A histidine on a short strand of rubredoxin lies at the centre of this site, with cysteine-bearing loops and their glutamates close by. Rubredoxin, a small iron-binding electron carrier, is the target, and the binder is an antibody Fv. All structures and binding effects here are inferred by computation rather than observed.

Target sequence: MLFPVLKEEMVELVQKNASSRWVCLECHYIYDPAKGDKTQEIPPGISFESLPDTWRCPECKILKVKKGVFRRLEE

Starting design: VH: EVQLVESGAEVKKPGSSVKVSCKASGYTFNLYVMHWVRQAPGQGLEWMGGINTITGTPYYAQKFQGRVTITADESTSTAYMELSSLRSEDTAVYYCARKGNDEGPVLDVWGQGTTVTVSS VL: QSALTQPASVSGSLGQSVTISCTGTSSNMGEDNYISWYQQHPGKAPNLMIYETTRASGVSNRFSGSKSGNTASLTISGLQAEDEADYYCSSSSRSRYFVFGGGTKLTVL

The predicted pose of the binder on its target:
């Protein structure tokens, strides 16, 4: 009982975090995993954490890896 | 129902200042940049500037640099545009407009416009 | 002079198609620029119609956008009387700076 319940809750939490939207603090662009980013060939379903290090905000062009640039939205 | 509601019409003398407010509702204010666009009678749209509502950092069109001040107050979900040293050619309708954040940098929601008349 | 050039006016008959052009340079109509189109009826605020080639929510499929070289185009098919309005193109750079075309008055005959 306890193991199956924890397993399902852990999977659900991981899926929820992977679908989190992220806001660019420089220009307010929102990266939405459900939409991806066609301009840099990111298909729907890719989490922000999985974006390549070369990925930039498609609007203001700031690099993802620059510290403190993107904030995860709490939903 | 996303809405932007601007302050009422103003009649001003040359040399004075005007401050227009834009009250936002129906969305999380600091997730969207706010912009200001004006339109003189019979003329086209002219972008004046905008503001990053998280950092408070404004961006101004070169033409208005030094005369325009754009601010925002998250606690009241209100943006402000102040234009100083008014001239007759500043007579226009002043719009606030929200920048979208998910299909590109577009102005997706507009206020109703504030008429500012500058005359002696 | 506007950085984006639009014809001052265009006209078309009910049921026909018209195309409104918006021409710039590589610096304001290039790959780093985002192009959008706005409709404005008299006495009203502008209304977003097209962003790049995508229609804004609630916009009739009679409206379409395209871009070739340094020229963006708005095409309105099946003209209706309510399409009579002013139309503006806009270019955005770095999500911070906007510029508008001079506007085009569409007359439906």
């Amino acid at each position: 009982m306890l193991f199956p319940v924890l397993k399902e809750e852990m999977v659900e939490l991981v899926q929820k975090n992977a679908s989190s939207r992220w806001v660019c603090l420089e220009c307010h662009y929102i990266y939405d995993p459900a939409k991806g980013d066609k301009t840099q060939e990111i298909p729907p379903g890719i989490s922000f954490e999985s974006l390549p290090d070369t990925w930039r905000c498609p609007e203001c062009k700031i690099l993802k890896v620059k510290k403190g640039v993107f904030r995860r939205l709490e939903e | 129902e996303v809405q932007l509601v601007e302050s009422g019409a103003e009649v001003k003398k040359p040399g004075s200042s005007v401050k227009v407010s834009c009250k936002a509702s129906g969305y999380t204010f600091n997730l969207y940049v706010m912009h200001w666009v004006r339109q003189a009678p019979g003329q086209g749209l002219e972008w004046m500037g905008g503001i990053n509502t998280i950092t408070g950092t404004p961006y101004y069109a070169q033409k208005f640099q030094g005369r325009v001040t754009i601010t925002a107050d998250e606690s009241t979900s209100t943006a402000y545009m102040e234009l100083s040293s008014l001239r007759s050619e500043d007579t226009a309708v002043y719009y606030c407009a929200r920048k979208g954040n998910d299909e590109g940098p577009v102005l997706d929601v507009w206020g109703q416009g504030t008429t500012v008349t500058v005359s002696s | 002079q506007s950085a984006l050039t639009q014809p001052a006016s265009v006209s078309g008959s009910l049921g026909q198609s018209v195309t409104i052009s918006c021409t710039g340079t590589s610096s304001n109509m290039g790959e780093d620029n985002y192009i959008s189109w706005y409709q404005q009826h008299p006495g009203k605020a502008p209304n977003l119609m097209i962003y790049e080639t995508t229609r804004a929510s609630g916009v009739s499929n009679r409206f379409s956008g395209s871009k070739s070289g340094n020229t963006a185009s708005l095409t309105i098919s099946g003209l209706q009387a309510e399409d009579e309005a002013d139309y503006y193109c806009s270019s955005s750079s770095r999500s911070r700076y906007f510029v508008f075309g001079g506007g085009t008055k569409l007359t439906v005959l």

Binder residues are marked heavy or light and numbered sequentially along each chain; unmarked residues are the target's. At the start, CDR-H1 and CDR-H2 surround the histidine, H28. Salt bridges join heavy K99 to E59, heavy D102 to K35 and light R96 to E26. Each variant is built from and compared with the best design so far, the incumbent.

## Variant 1

Heavy T55P replaces a CDR-H2 threonine that grazes L25. The predicted binding call is about unchanged, and the starting design remains the incumbent. The variant has no reliably modelled pose, so the proline's contacts are unknown.

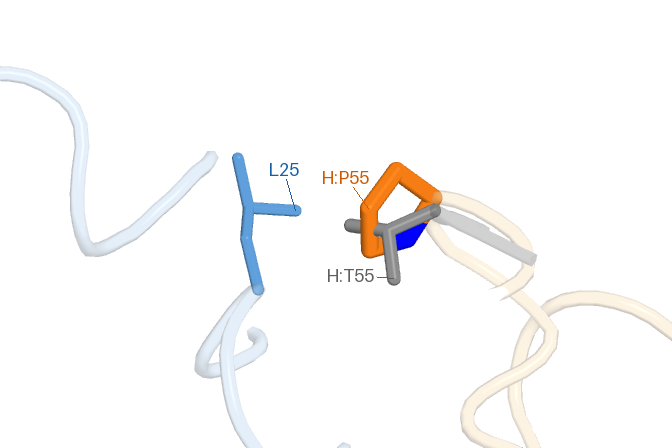
Heavy T55P is overlaid on the incumbent's pose near target L25, with the old side chain gray, the new one orange and the target blue. These views use one predicted model apiece and draw its polar contacts as dashes; the discussion ignores those that don't recur across predictions.

## Variant 2

Heavy G100H puts a ring on a CDR-H3 glycine in faint contact with E59. With this replacement, binding is likely to be poorer, and the glycine stays. No dependable pose emerges; the loop may lack room for histidine or need glycine's backbone freedom.

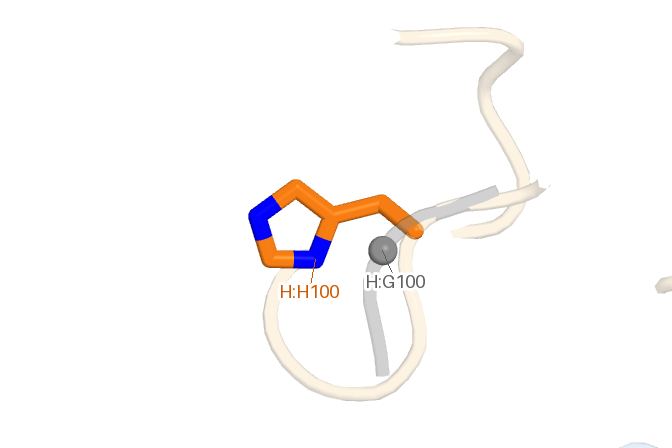
Heavy G100H is shown with no target residue near enough to draw.

## Variant 3

Heavy N30S, heavy Y32E and heavy G104V come together. The asparagine brushes H28, the tyrosine has a backbone hydrogen bond to it, and the glycine grazes E59. The complex is predicted to hold less tightly than the incumbent's, and all three are dropped. With the geometry uncertain, no single replacement can be blamed.

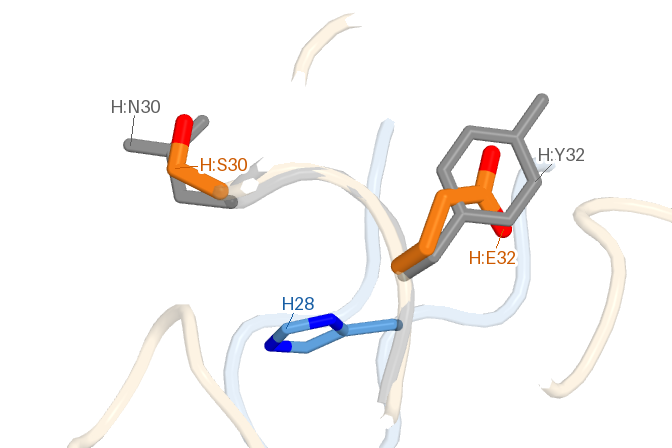
Heavy Y32E and heavy N30S are overlaid on the incumbent's pose beside target H28.

## Variant 4

Light R96F exchanges the CDR-L3 arginine that pairs with E26 for phenylalanine. The variant is expected to engage the target less strongly than the incumbent and is set aside. Its pose is unresolved, but phenylalanine cannot form a salt bridge, which probably leaves E26 without a countercharge.

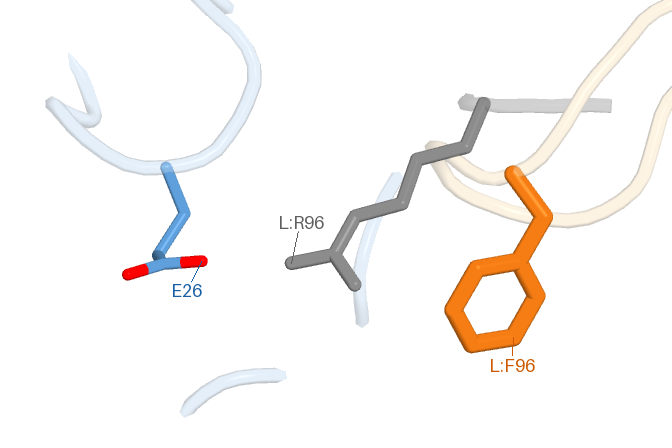
Light R96F is shown with target E26.

## Variant 5

This variant combines heavy L31D, heavy V33A and light R96K. In CDR-H1, the leucine skims V23, H28 and L73, while the valine rests against H28 and hydrogen-bonds to it through the backbone. The arginine pairs with E26. The set is classed as enhancing predicted affinity and becomes the incumbent.

Heavy D31 and heavy A33 only brush H28, while light K96 keeps the salt bridge and also lies against E26. The hydrogen bonds to H28 shift from heavy Y32, heavy V33 and heavy N52 to heavy T53 and the backbone of heavy N30, and heavy N101 loses its packing with Y29. The histidine may be better seated, or lysine may fit E26 better; the effects are not separated.

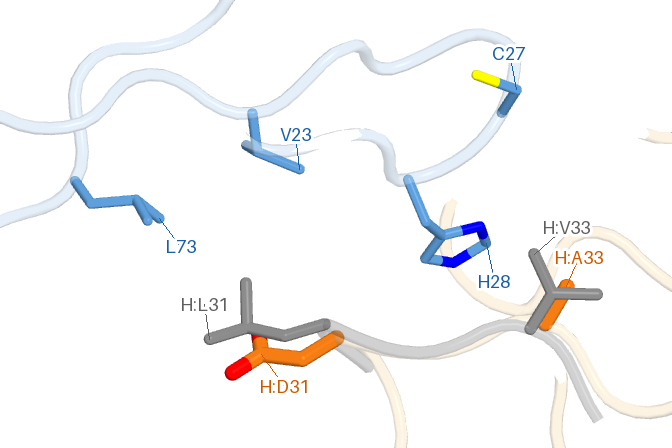
Heavy L31D and heavy V33A are shown with target V23, C27, H28 and L73.

## Variant 6

Heavy D102E, heavy P105G and light D32H alter, respectively, the salt bridge partner of K35, a proline resting on E59 and a CDR-L1 aspartate lying against K61. Predicted binding is greatly weakened, and the incumbent stands. There is no trustworthy pose to explain this, though trading proline for glycine could loosen CDR-H3.

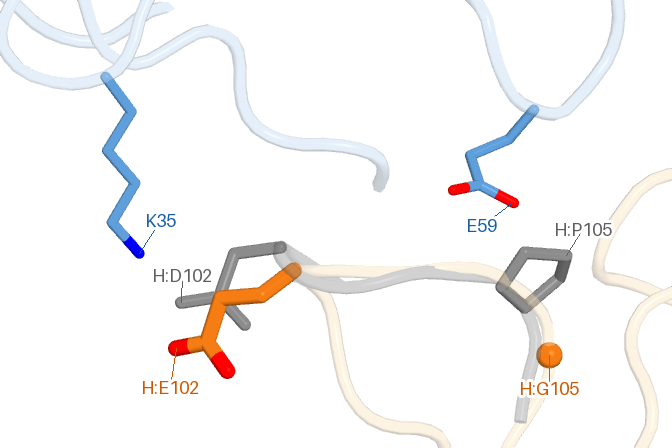
Heavy D102E and heavy P105G are shown with target K35 and E59.

## Variant 7

Heavy D31T and heavy Y32I change residues that graze H28. Heavy N52E changes one that presses on H28 and hydrogen-bonds to the backbone of L25 and E26. If all three are made, binding is likely to be far poorer, so none is kept. The binder cannot be placed with confidence. One suspect is the glutamate, which is longer than asparagine and lacks its amide hydrogen bond donor.

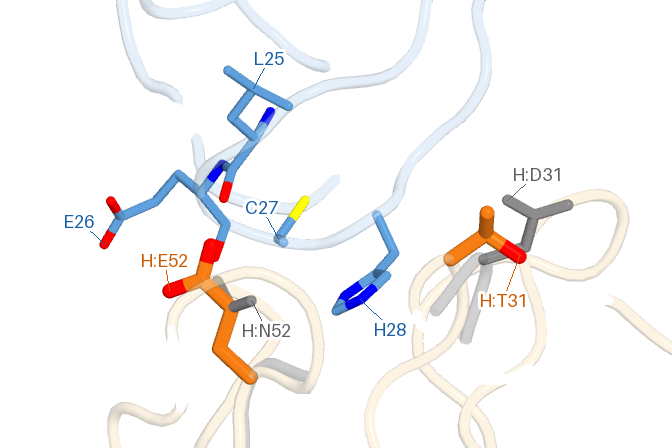
Heavy N52E and heavy D31T are overlaid on the incumbent's pose near target L25, E26, C27 and H28.

## Variant 8

Light S95G removes a CDR-L3 side chain that sits against C27 and E59; the serine hydrogen-bonds to E59 through both side chain and backbone. The modelled complex binds more tightly, and this variant becomes the incumbent.

The glycine only skims C27, E59 and C60. Hydrogen bonds to the target backbone are lost between heavy N52 and E26, light Y34 and P58, and light R94 and C60. In exchange, heavy D31 gains a salt bridge with R21 and packing with I30, and heavy I54 meets V23. Less bulk here may let the heavy chain settle closer to the target's strands.

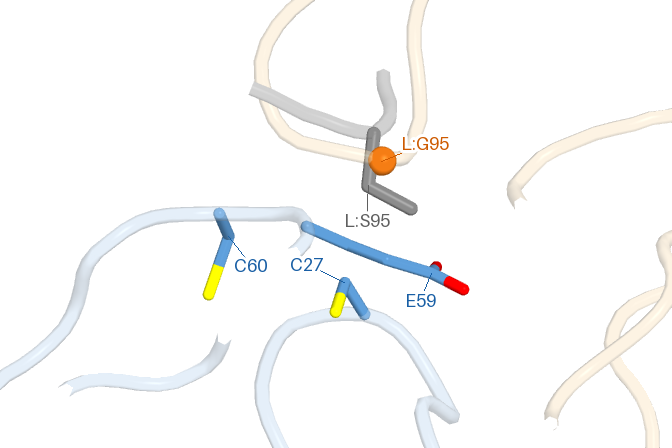
Light S95G is shown with target C27, E59 and C60.

## Variant 9

Heavy P105A replaces the CDR-H3 proline resting on E59. The variant is predicted to engage the target about as strongly as the incumbent, which is retained. Alanine makes only glancing contact with E59, and light R94 loses its packing with C60, suggesting that neither contact contributes much.

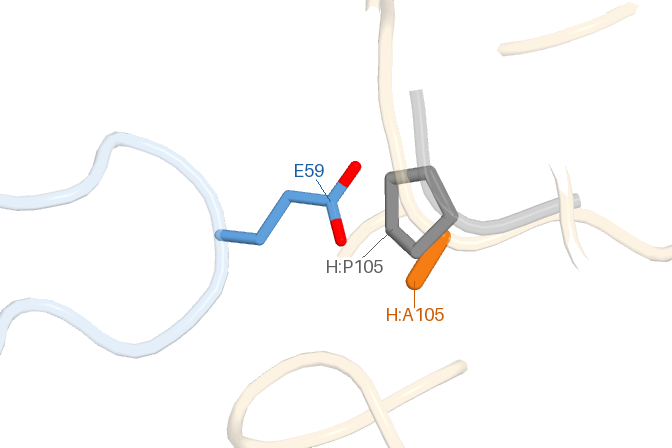
Heavy P105A is shown beside target E59.

## Variant 10

Light G95L places a branched side chain where glycine skims C27, E59 and C60. The replacement is classed as sharply reducing predicted affinity and is dropped. No reliable pose is available, but crowding against the cysteine loops is a plausible cause.

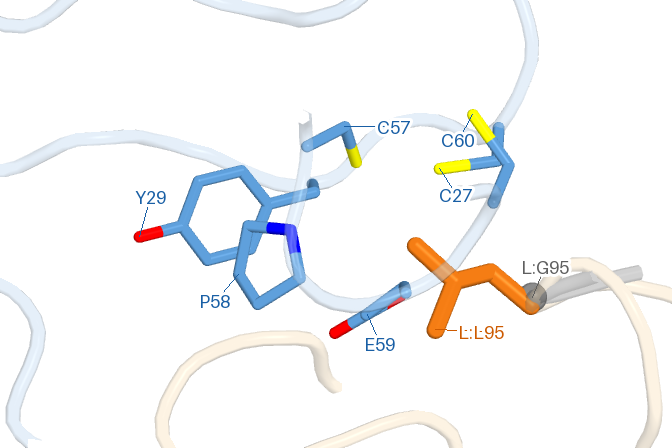
Light G95L is overlaid on the incumbent's pose among target C27, Y29, C57, P58, E59 and C60.

## Variant 11

Heavy T55P is made on the present incumbent, where the threonine still grazes L25. The predicted binding call is greatly improved, and the proline is carried forward.

Its ring packs against L25. Heavy N52 regains its hydrogen bond to the E26 backbone and meets C27, while heavy I54 trades packing with H28 for R71. Proline probably stiffens CDR-H2 and gives the target leucine a nonpolar partner. The same replacement is about neutral in variant 1, so its benefit appears to depend on the changes adopted since.

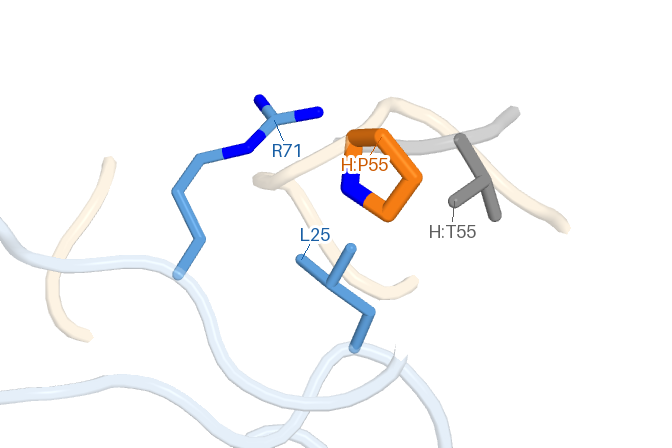
Heavy T55P is shown with target L25 and R71.

## Variant 12

Light G95H replaces the glycine, now in faint contact with C27 and E59. With histidine here, binding is likely to be far poorer, and the incumbent holds. The ring reaches C60, but packing is lost between heavy N52 and C27 and between heavy P105 and E59. The added bulk seems to prop the interface open.

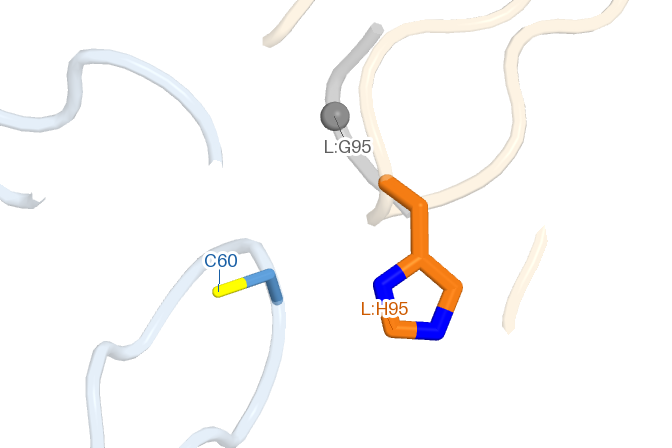
Light G95H is shown beside target C60, with the incumbent overlaid on the variant's pose.

## Variant 13

Heavy N52D, heavy I54L and heavy G104T are combined. The asparagine bonds to the backbone of L25 and E26 and lies against C27 and H28. The isoleucine contacts V23 and R71 and has a backbone hydrogen bond to H28, while the glycine grazes E59. The complex is predicted to be far less tight than the incumbent's, and nothing is kept. The pose is uncertain, but as in variant 7, an acid replacing the amide near E26 could cost hydrogen bonds and add repulsion.

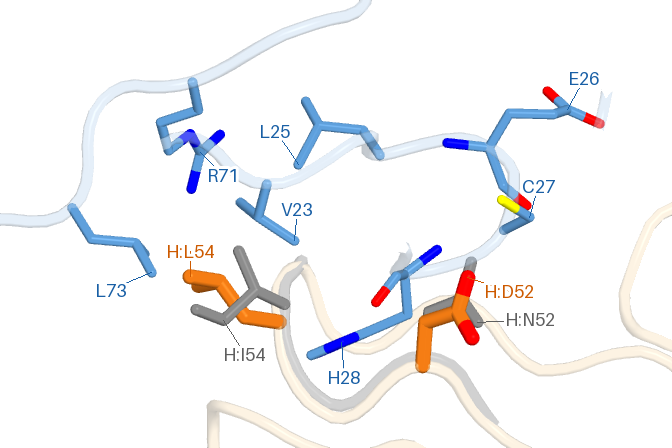
Heavy N52D and heavy I54L are overlaid on the incumbent's pose near target V23, L25, E26, C27, H28 and R71.

## Variant 14

Heavy D31L replaces the aspartate that pairs with R21 and rests on I30. It comes with heavy G56L, at a position without steady target contact, and heavy D102E, at the partner of K35. The variant is expected to engage the target less strongly than the incumbent and is set aside.

Heavy L31 meets L73 and makes a backbone hydrogen bond to H28, heavy L56 finds no lasting contact, and heavy E102 keeps the K35 salt bridge. Heavy T53 gains a backbone bond to H28 as heavy N30 loses its own, and heavy N52 slips off C27. Losing the R21 pairing is a likely cost, though it is not isolated.

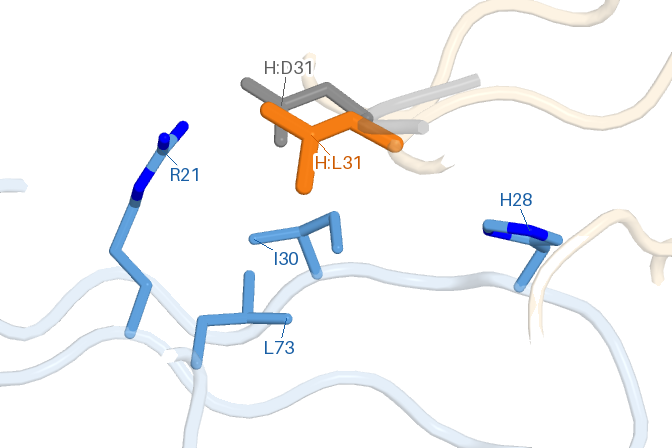
Heavy D31L is shown with target R21, H28, I30 and L73.

## Variant 15

Heavy D102A, light R94N and light G95Y replace the partner of K35, an arginine lying against C60 and the glycine skimming C27 and E59. The set is classed as strongly affinity-reducing in the prediction and is dropped.

The alanine gives up the salt bridge and merely brushes E59, and the asparagine has no steady contact. The tyrosine covers E59 and C60 and hydrogen-bonds to the E59 backbone. The heavy-chain packing lost in variant 12 goes again, along with the bond from light K96 to the E26 backbone. Both bulk and the missing charge pair may contribute.

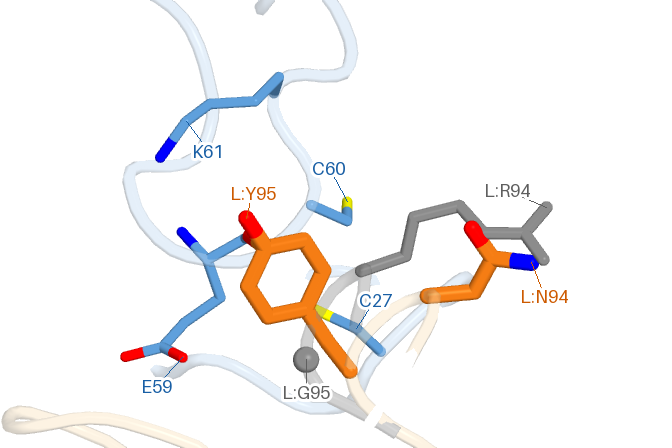
Light G95Y and light R94N are shown with target C27, E59, C60 and K61.

## Variant 16

Heavy N30G, heavy D31E and light G95E come together. The asparagine has a backbone hydrogen bond to H28, the aspartate engages R21 and I30, and the glycine grazes C27 and E59. Predicted binding is much weakened, leaving the incumbent in place. Without a settled pose the cause is open, but light E95 would bring bulk and like charge close to E59.

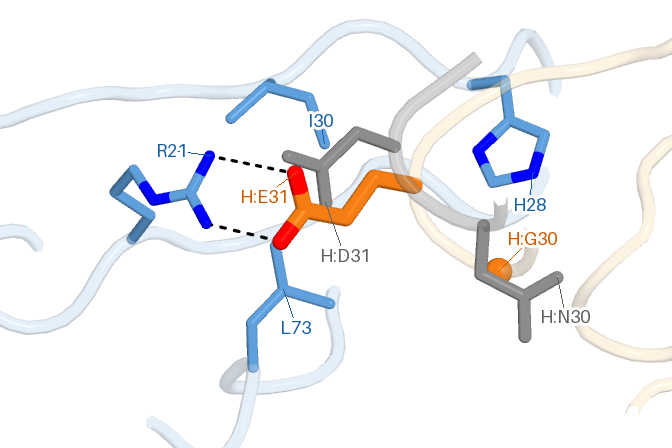
Heavy D31E and heavy N30G are shown with target R21, H28, I30 and L73.

## Variant 17

Heavy Y32H, heavy N52Y and light K96Y replace a tyrosine brushing H28, the asparagine contacting L25 through H28, and the lysine holding both the carboxylate and backbone of E26. If these are made, binding is likely to be far poorer, so the incumbent stays. No dependable pose results, but removing both partners of E26 is a reasonable explanation.

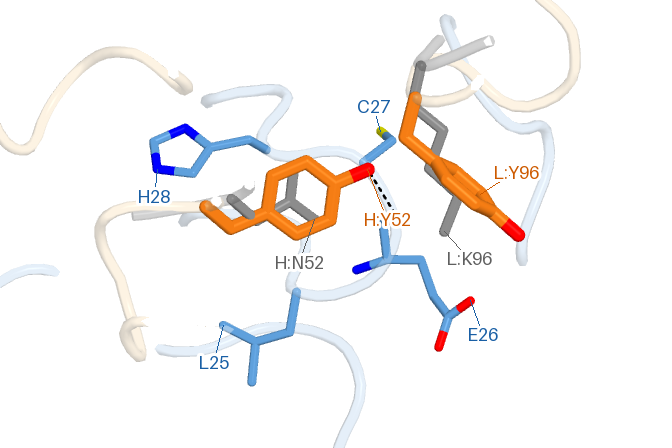
Heavy N52Y and light K96Y are shown with target L25, E26, C27 and H28.

## Final design

Variant 11 is the best overall and is predicted to bind far better than the start. It carries heavy L31D, heavy V33A, heavy T55P, light S95G and light R96K, and its interface is modelled with confidence.

Final sequence: VH: EVQLVESGAEVKKPGSSVKVSCKASGYTFNDYAMHWVRQAPGQGLEWMGGINTIPGTPYYAQKFQGRVTITADESTSTAYMELSSLRSEDTAVYYCARKGNDEGPVLDVWGQGTTVTVSS VL: QSALTQPASVSGSLGQSVTISCTGTSSNMGEDNYISWYQQHPGKAPNLMIYETTRASGVSNRFSGSKSGNTASLTISGLQAEDEADYYCSSSSRGKYFVFGGGTKLTVL

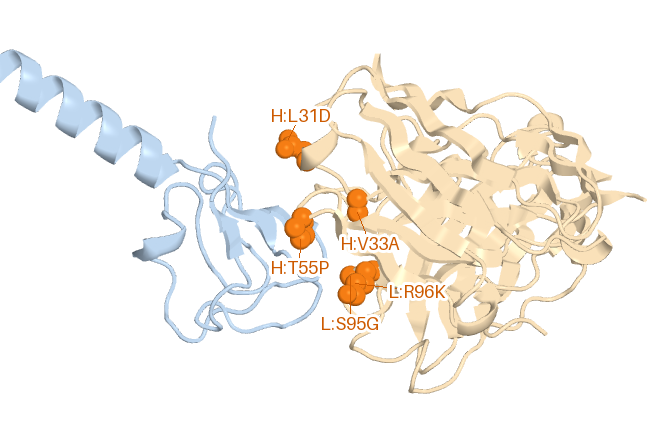
The whole final complex is shown with the target pale blue, the binder pale orange and the side chains that differ from the start as orange spheres.

The predictions favor a close fit around target H28, with hydrogen bonds from heavy T53 and the backbones of heavy N30 and heavy I54, and the small heavy A33 alongside. They favor a neutral amide at heavy 52 for the L25 and E26 backbone, and nonpolar side chains next to it: heavy I54 against V23 and R71, and, in this background, heavy P55 against L25.

Around that core they favor complementary charges: heavy D31 with R21, heavy D102 with K35, heavy K99 with E59 and light K96 with E26, although heavy K99 is never varied. Heavy 105 accepts proline or alanine, and glycine fares best among the residues tried at light 95 and heavy 100.

The predictions argue against bulk at light 95, even when it adds contacts, and against losing the positive charge at light 96. Acidic or aromatic residues at heavy 52 also look best avoided, though that evidence comes only from combined replacements.